Replacing residues in a nanobody against MoaE

The target is the molybdenum cofactor biosynthesis protein MoaE from Oligoflexus: MSDTIQVRITDKPIDTAALLRGHGASHHGAQVSFFGVVRDINLGRTVTGIEYDAFVPLAEQTFREFCTEAQATWGQDMHVTIVHRTGSLGIGDISVALLVSTRHRAEAYEISRYIIEELKHRSPIWKKEHYSDGSSDWVQGHALCQHDHRHITGWREAQSGHTLEQGHAHHHPPQGTGESV

The starting nanobody, numbered sequentially along its chain, is: QVQLVESGGGPVEAGGSLRLSCAASGRLSGLFGLAWFRQAPGKEREFLSVLSLPPARVSIADSVKGRFTMSRDPAKITVYLQMNGLKPEDTAVYYCAALKKDSDGDEIDPDDVDDWGQGTQVTVSS

Predicted complex (target, then binder):
């Protein structure tokens, strides 16, 4: 029986072609992928490099929890792969790959958006950005890694702590779904 | 909802060492840190150390700095408290604590803890 939820933290470059070849199922008609790419600008500053760090076993368990949450909302029939890179990354390197395979395209988009937003807000993964002025800073849970800057949107806490008030079996995506990839 | 299981306590002679372990399980998303506290008979719970995540940062209470160190397991959701140079006044129940919100400063108020372990007894004989 193949494992349909595959999560991994790696200190090696992410091989996206290999991930795509191993992803999907014969009865799935949709695949959506997201690749996080290191940019040379963030919040108006020129970024020259990024270092990522993680408590690996906690991060992997956290990624599995996001997938379990998605399965509770959109059903069990999905293939999800999450790979996050740690260590030193340069401009243009891929920091995270998220691959979602489902029967139909609507849930593939919805699941991919849900997981990437949860990953950004609730993952115990931190980055240190290096800037062209010679400064650098770690994004921590205190000052710069505001786990609460996006997880306070309310819909995630309402959804994870309570069934949405309506109690319908609808497979609506969580709010905040207007993502652009 | 975070379950914490402490182990490694027991009797030890003054000057000796112990290593406590805390294994975390359950719903772990949003975990901000893991901390050690202790409670001696008739006293309030006392903060000992916290591991904030990431980057991993350890704060140690001044009262035990130099004798106690905290670390994490590279493969398991487990943290350790290494206690050296133990004294009779270190006799207490030692608790692991889970934090799901950021806190100010290097010391954690017991009232800000989200989940507690059941504790492990450390008894230091003179």
């Amino acid at each position: 029986m193949s494992d349909t939820i595959q999560v991994r933290i790696t200190d090696k470059p992410i091989d996206t072609a290999a991930l795509l070849r191993g992803h999907g199922a014969s009865h799935h008609g949709a695949q959506v992928s997201f690749f996080g790419v290191v940019r040379d600008i963030n919040l108006g500053r020129t970024v020259t490099g990024i270092e990522y760090d993680a408590f690996v076993p906690l991060a992997e368990q956290t990624f599995r929890e996001f997938c379990t949450e998605a399965q509770a909302t959109w059903g069990q029939d999905m293939h999800v792969t999450i790979v996050h890179r740690t260590g030193s990354l340069g401009i243009g390197d891929i920091s995270v790959a998220l691959l979602v395979s489902t029967r139909h395209r609507a849930e593939a988009y919805e699941i991919s958006r849900y997981i990437i937003e949860e990953l950004k807000h609730r993952s115990p993964i931190w980055k240190k950005e290096h800037y062209s002025d010679g400064s650098s800073d770690w994004v921590q849970g205190h000052a710069l890694c505001q786990h609460d800057h996006r997880h306070i949107t309310g819909w995630r806490e309402a959804q994870s702590g309570h069934t949405l008030e309506q109690g319908h079996a609808h497979h609506h995506p969580p709010q905040g779904t207007g993502e652009s990839v | 909802q975070v379950q914490l299981v402490e182990s490694g306590g027991g009797p030890v002679e003054a000057g000796g060492s112990l290593r406590l372990s805390c294994a975390a399980s359950g719903r772990l998303s949003g975990l901000f840190g893991l901390a050690w506290f202790r409670q001696a008979p008739g006293k309030e719970r006392e903060f000992l150390s916290v591991l904030s995540l990431p980057p991993a940062r350890v704060s140690i209470a001044d009262s035990v700095k130099g004798r106690f160190t905290m670390s994490r397991d590279p493969a398991k959701i487990t943290v350790y408290l290494q206690m050296n140079g133990l004294k009779p006044e270190d006799t207490a129940v030692y608790y692991c604590a889970a934090l799901k919100k950021d806190s100010d400063g290097d010391e954690i108020d017991p009232d800000d803890v989200d989940d507690w372990g059941q504790g492990t007894q450390v008894t230091v004989s003179s």

Every structure and binding effect here is a computed prediction, and none has been measured.

L to F at position 53: good idea or bad idea for binding? This CDR2 leucine rests against target F55 and makes a backbone hydrogen bond to target W126. Good idea: predicted affinity rises, and this becomes the running best. The phenylalanine reaches target F55 and L58, and its broader ring probably covers that hydrophobic patch better. The binder shifts, losing that hydrogen bond, its R27 salt bridge to target E69, and some packing by its L28 and I77.

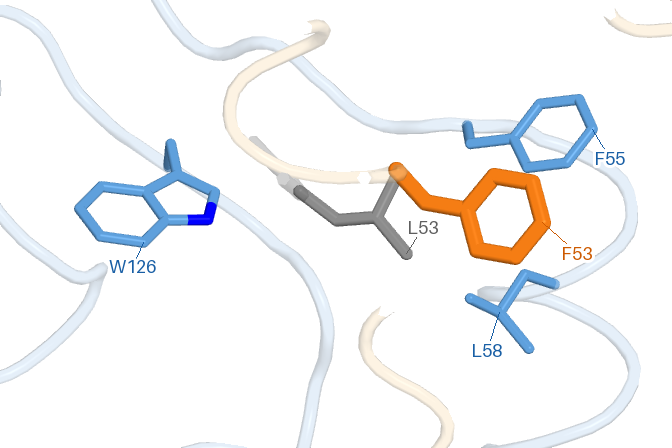
L to F at position 53 near target F55, L58 and W126, with the old side chain gray, the new one orange and the target's residues blue. Throughout, dashed lines are the polar contacts of just the one model drawn; the discussion ignores those that don't recur across predictions.

Is G to P at position 26, with P to F at 54, an upgrade? The CDR1 glycine grazes target Q61 and E65, and the CDR2 proline lies against target P124 and W126. No, a large predicted downgrade. No reliable binding arrangement emerges. Proline may forbid a backbone shape that glycine allows, but this trial cannot separate the replacements.

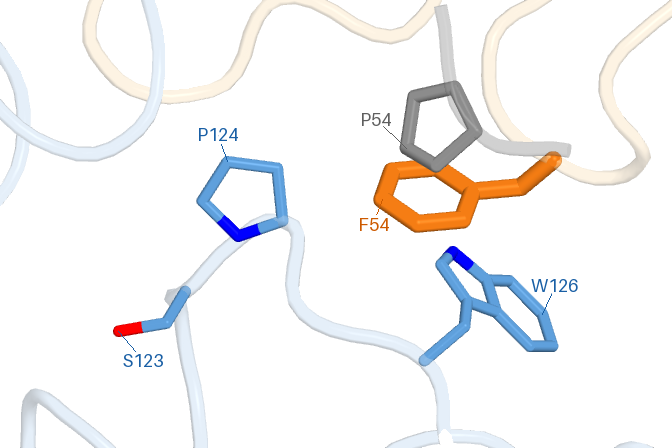
P to F at position 54, overlaid on the earlier pose near target S123, P124 and W126.

Is L to I at position 28 likely to strengthen binding? This CDR1 leucine touches target Q61 while its backbone hydrogen-bonds to target E65. No, probably neutral, so the leucine stays. Isoleucine keeps those contacts and adds target L58 in a shifted pose, suggesting that similar hydrophobic side chains serve equally well.

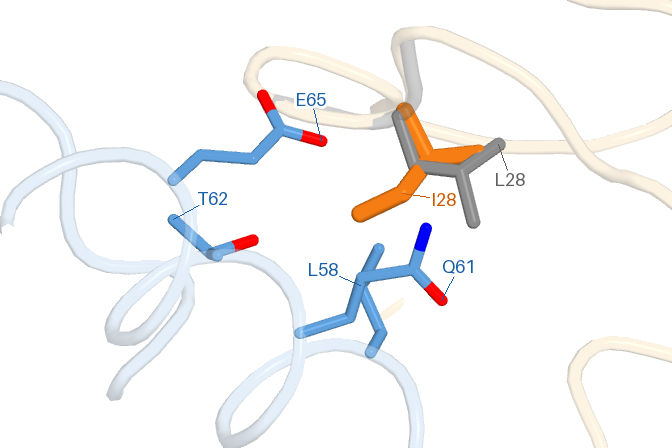
L to I at position 28 near target L58, Q61 and E65.

What about S to T at position 29 with L to F at 31, both in CDR1: good idea or bad? The serine nestles against target E65 and hydrogen-bonds to it and to target R122, while the leucine touches target L58. Bad idea; predicted binding drops. The binder docks differently, with threonine bonding to E65 but not R122, and phenylalanine finding no lasting contact. Either larger side chain may fit poorly against the target's helices.

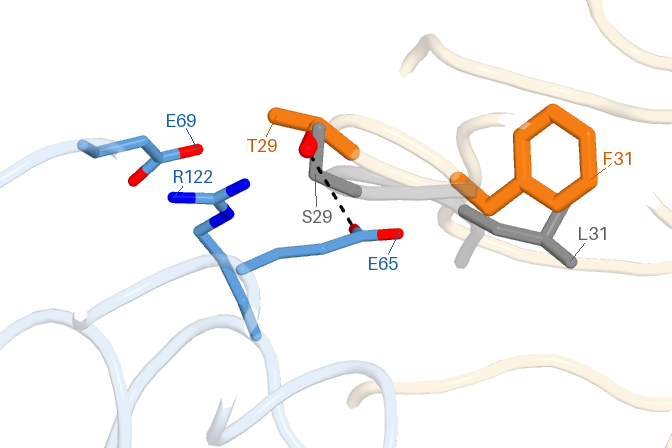
S to T at position 29 and L to F at 31, with target E65, E69 and R122.

Is S to Q at position 29, alone, an upgrade? Again the serine starts out bonded to target E65 and R122. No, a steep downgrade in the prediction. The binder has no convincing placement. Glutamine can also form hydrogen bonds, so its length is the likelier problem.

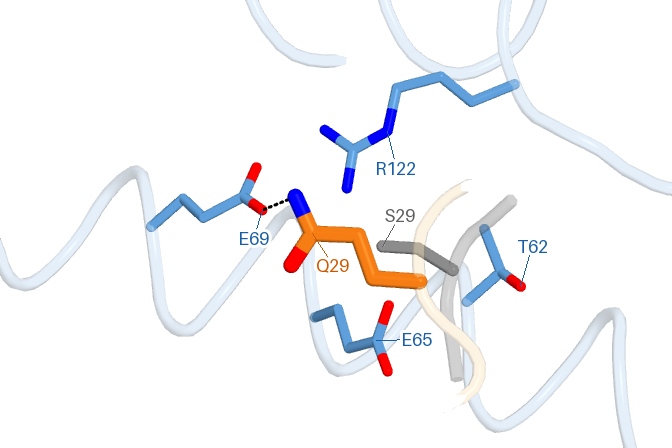
S to Q at position 29 near target T62, E65 and R122.

Are S to R at position 52 and P to F at 54 likely to strengthen binding? In CDR2, the serine has no stable target contact, and the proline meets target P124 and W126. Yes, likely, and both enter the running best. As the pose adjusts, phenylalanine keeps those neighbors and adds target L58, while arginine finds no lasting partner. Wider hydrophobic coverage may help, though neither replacement is isolated. Since F54 is tolerated here, suspicion for the earlier setback falls on proline at 26.

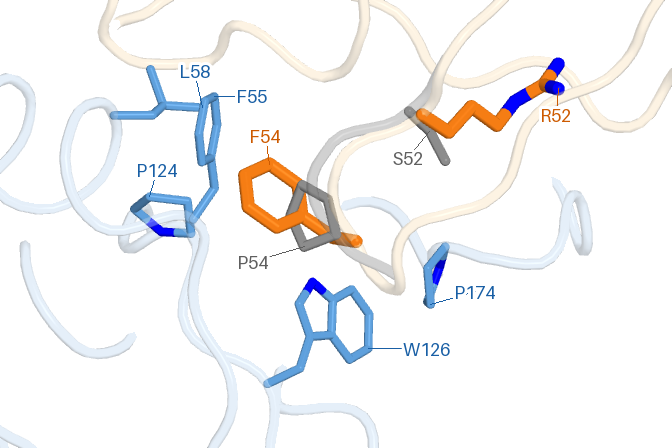
S to R at position 52 and P to F at 54, near target L58, P124 and W126.

L to H at position 28 with S to L at 29: good or bad for binding? The leucine touches target Q61, both backbones bond to target E65, and the serine also bonds to target R122. Bad; predicted affinity falls sharply. No dependable pose remains. Crowding at 29 would fit the glutamine result, though the more polar histidine may contribute.

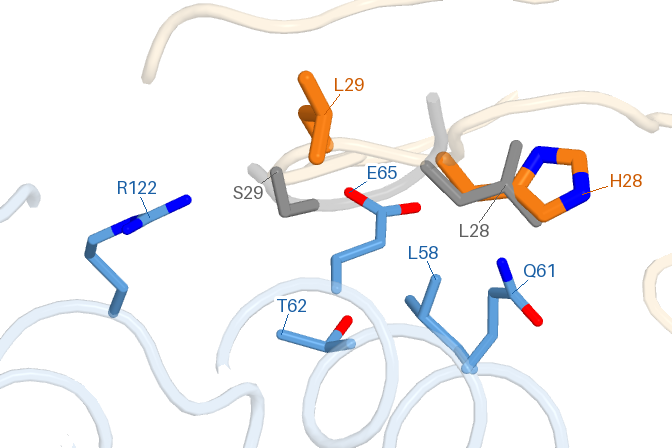
L to H at position 28 and S to L at 29, overlaid on the earlier pose near target Q61, E65 and R122.

Is F to P at position 54, with D to L at 102 and D to K at 109, an upgrade? The phenylalanine covers target L58, P124 and W126, and neither CDR3 aspartate holds on to the target. No, a predicted downgrade. Proline now touches only target Q140, and the new CDR3 residues stay unengaged. Binder L28 gains target L58, which perhaps cannot offset leaving W126, but the CDR3 replacements may matter too.

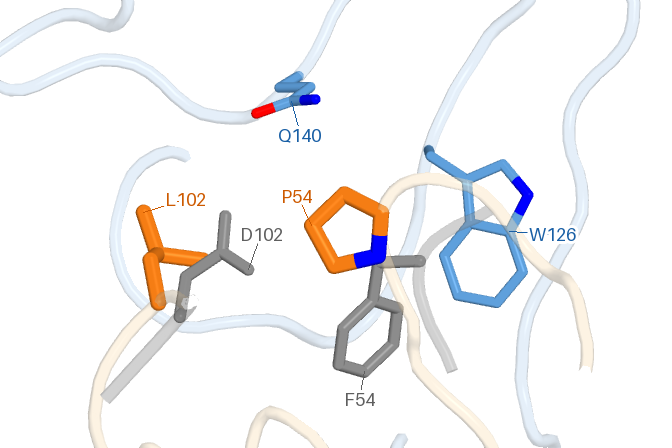
F to P at position 54 and D to L at 102, with target W126 and Q140.

Are L to D at position 28, S to R at 29 and D to E at 102 likely to strengthen binding? The leucine meets target Q61 and E65, the serine bonds to target E65 and R122, and the aspartate has no steady partner. No, they probably weaken it greatly. The complex cannot be placed with confidence. Aspartate would bring negative charge near E65, and arginine would bring bulk and positive charge near R122, so either could be responsible.

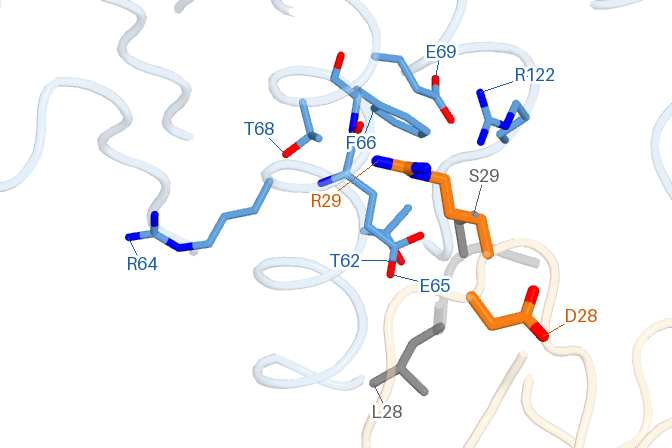
L to D at position 28 and S to R at 29, overlaid on the earlier pose near target E65, E69 and R122.

Take L to D at position 31, R to E at 57 in CDR2, and D to T at 102: good idea or bad? Only the leucine has a lasting contact, with target L58. Bad idea, with a large predicted loss. Again no trustworthy pose appears. Putting a charge against hydrophobic L58 is a plausible cause, though the other replacements cannot be excluded.

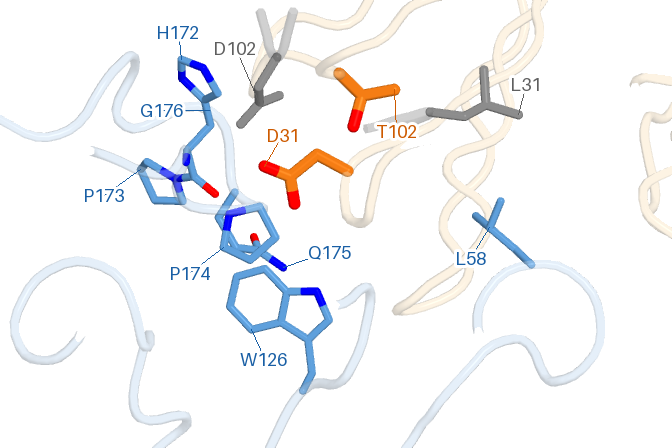
L to D at position 31 and D to T at 102, overlaid on the earlier pose with target L58, W126 and P174.

Is F to Y at position 54, with S to Y at 103, an upgrade? The phenylalanine sits against target L58, P124 and W126, while the CDR3 serine has no regular contact. No, more of a predicted sidegrade, and neither is kept. Binder Y54 hydrogen-bonds to target D53 and, through its backbone, to target W126, touching both, while binder Y103 stays unengaged. The pose moves and binder L31 leaves target L58, so polar gains may balance hydrophobic losses.

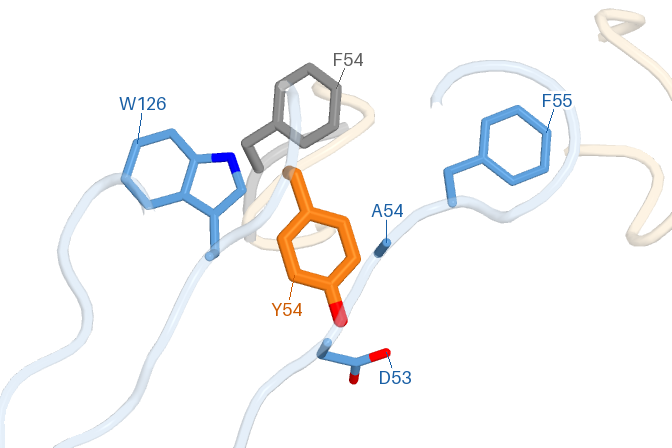
F to Y at position 54 near target D53, A54 and W126.

Are S to A at position 29, F to S at 54 and D to L at 102 likely to strengthen binding? The serine bonds to target E65 and R122, the phenylalanine covers target L58, P124 and W126, and the aspartate lacks a stable contact. Yes, likely, and all three join the running best. Alanine keeps the backbone bond to E65, suggesting that smallness matters more at 29 than a hydroxyl. Binder S54 hydrogen-bonds to the side chain and backbone of target D53, touches target A54 and makes a backbone bond to W126. Binder L102 has no steady partner. In the shifted pose, binder L28 gains target L58 and binder P55 gains target W138. A small polar residue may seat CDR2 more snugly, but the credit belongs to the set.

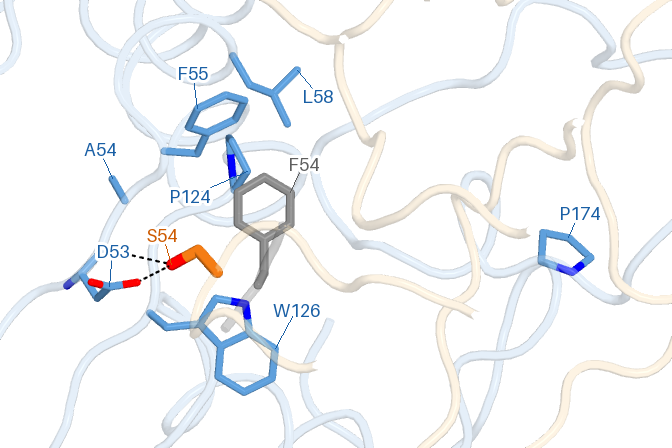
F to S at position 54 near target D53, A54 and W126.

F to I at position 32 in CDR1, with I to V at 108 in CDR3: good idea or bad? Neither residue consistently touches the target. Neither good nor bad, really: predicted binding holds steady, and the running best stands. The pose moves, but the smaller side chains also stay out of contact, which probably explains the indifference.

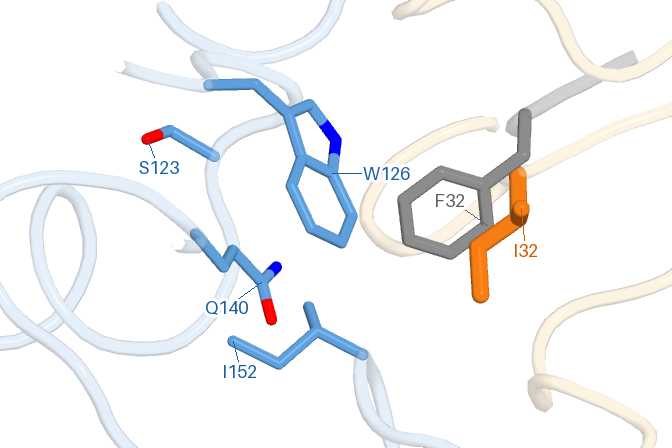
F to I at position 32, with target S123, W126 and Q140.

Is L to M at position 34 an upgrade? This CDR1 leucine has no lasting target contact. No, the prediction calls it a sidegrade, and it is not kept. Methionine also stays clear of the target despite a shift in pose, and presumably fills much the same space.

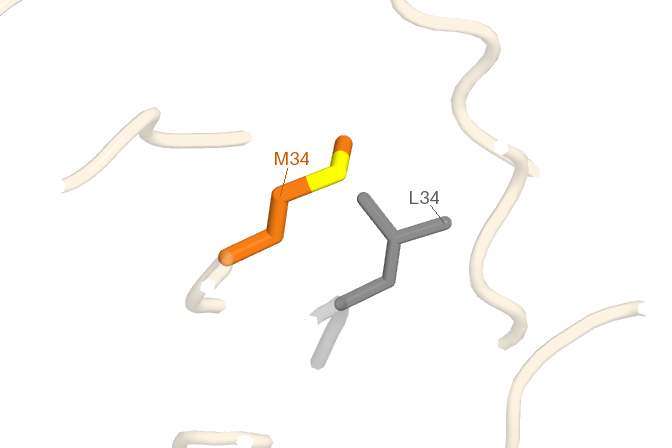
L to M at position 34, with no target residue close enough to draw.

Are L to K at position 28, R to I at 52 and F to M at 53 likely to strengthen binding? The leucine meets target L58, Q61 and E65, the arginine now leans on target W126, and the phenylalanine covers target F55 and L58. No, they probably weaken it. With the binder shifted, lysine loses L58 and isoleucine loses W126, while methionine keeps its neighbors. Thinner packing is a reasonable explanation, though no one replacement can be blamed.

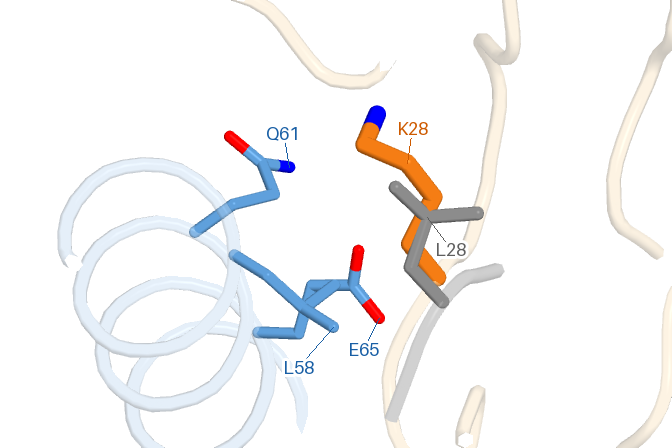
L to K at position 28 near target L58, Q61 and E65.

Is pairing F to I at position 32 with D to E at 112, in CDR3, a good idea or a bad one? Both old residues lack steady target contacts. Neither; expected affinity is about unchanged, and the running best stays. In a shifted pose, isoleucine brushes target H142, probably too lightly to matter, and glutamate finds no partner.

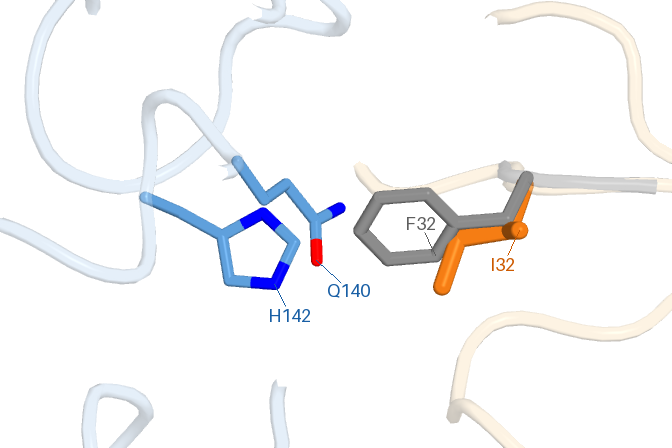
F to I at position 32 near target Q140 and H142.

Is R to A at position 52, with S to E at 54, an upgrade? The arginine rests on target W126, and the serine touches target A54 and bonds to target D53 and W126. No, a major predicted downgrade. Glutamate keeps A54 and W126 but trades the D53 hydrogen bonds for a like charge close by. The binder shifts, bringing its A52, V50 and L102 against target W155 and its R57 against target R156. These gains probably cannot repay the repulsion and the lost arginine contact.

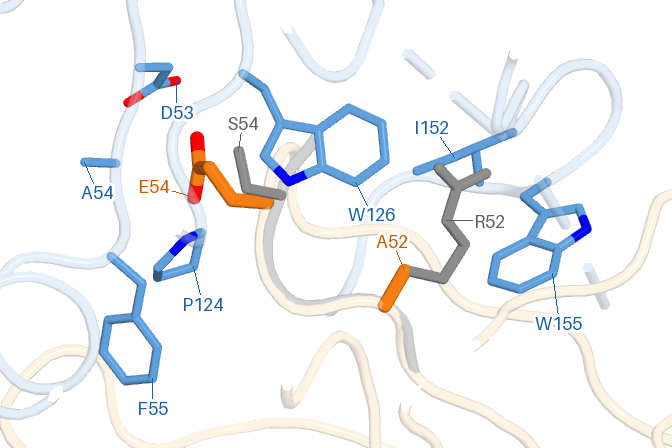
R to A at position 52 and S to E at 54, near target D53, W126 and W155.

The overall best carries S to A at 29, S to R at 52, L to F at 53, P to S at 54 and D to L at 102. It is predicted to bind far better than the start, with moderate confidence in its interface: QVQLVESGGGPVEAGGSLRLSCAASGRLAGLFGLAWFRQAPGKEREFLSVLRFSPARVSIADSVKGRFTMSRDPAKITVYLQMNGLKPEDTAVYYCAALKKLSDGDEIDPDDVDDWGQGTQVTVSS

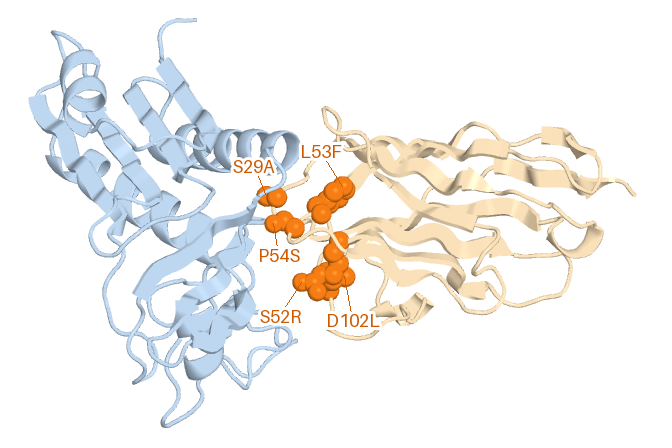
The final complex, with the target pale blue, the binder pale orange and the side chains that differ from the start as orange spheres.

So what does this target want? The predictions favor hydrophobic cover for target F55, P57 and L58, supplied by binder F53, leucines at 28 and 31, and framework I77, with framework R72 also against F55. Isoleucine serves equally at 28. They favor a small residue at binder 29, in a loop whose backbone bonds to target E65 through positions 28 and 29 and to target R122 through G30. In CDR2, they favor R52 against target W126, P55 against target W126 and W138, and a serine at 54 bonding to target D53, although aromatic rings are also accommodated there.

The clearest thing to avoid is a long side chain at binder 29. On evidence from combined replacements, the predictions also disfavor proline at 26, charge at 28, aspartate or phenylalanine at 31, and an acid at 54 facing target D53. Conservative replacements away from the interface offer little predicted gain.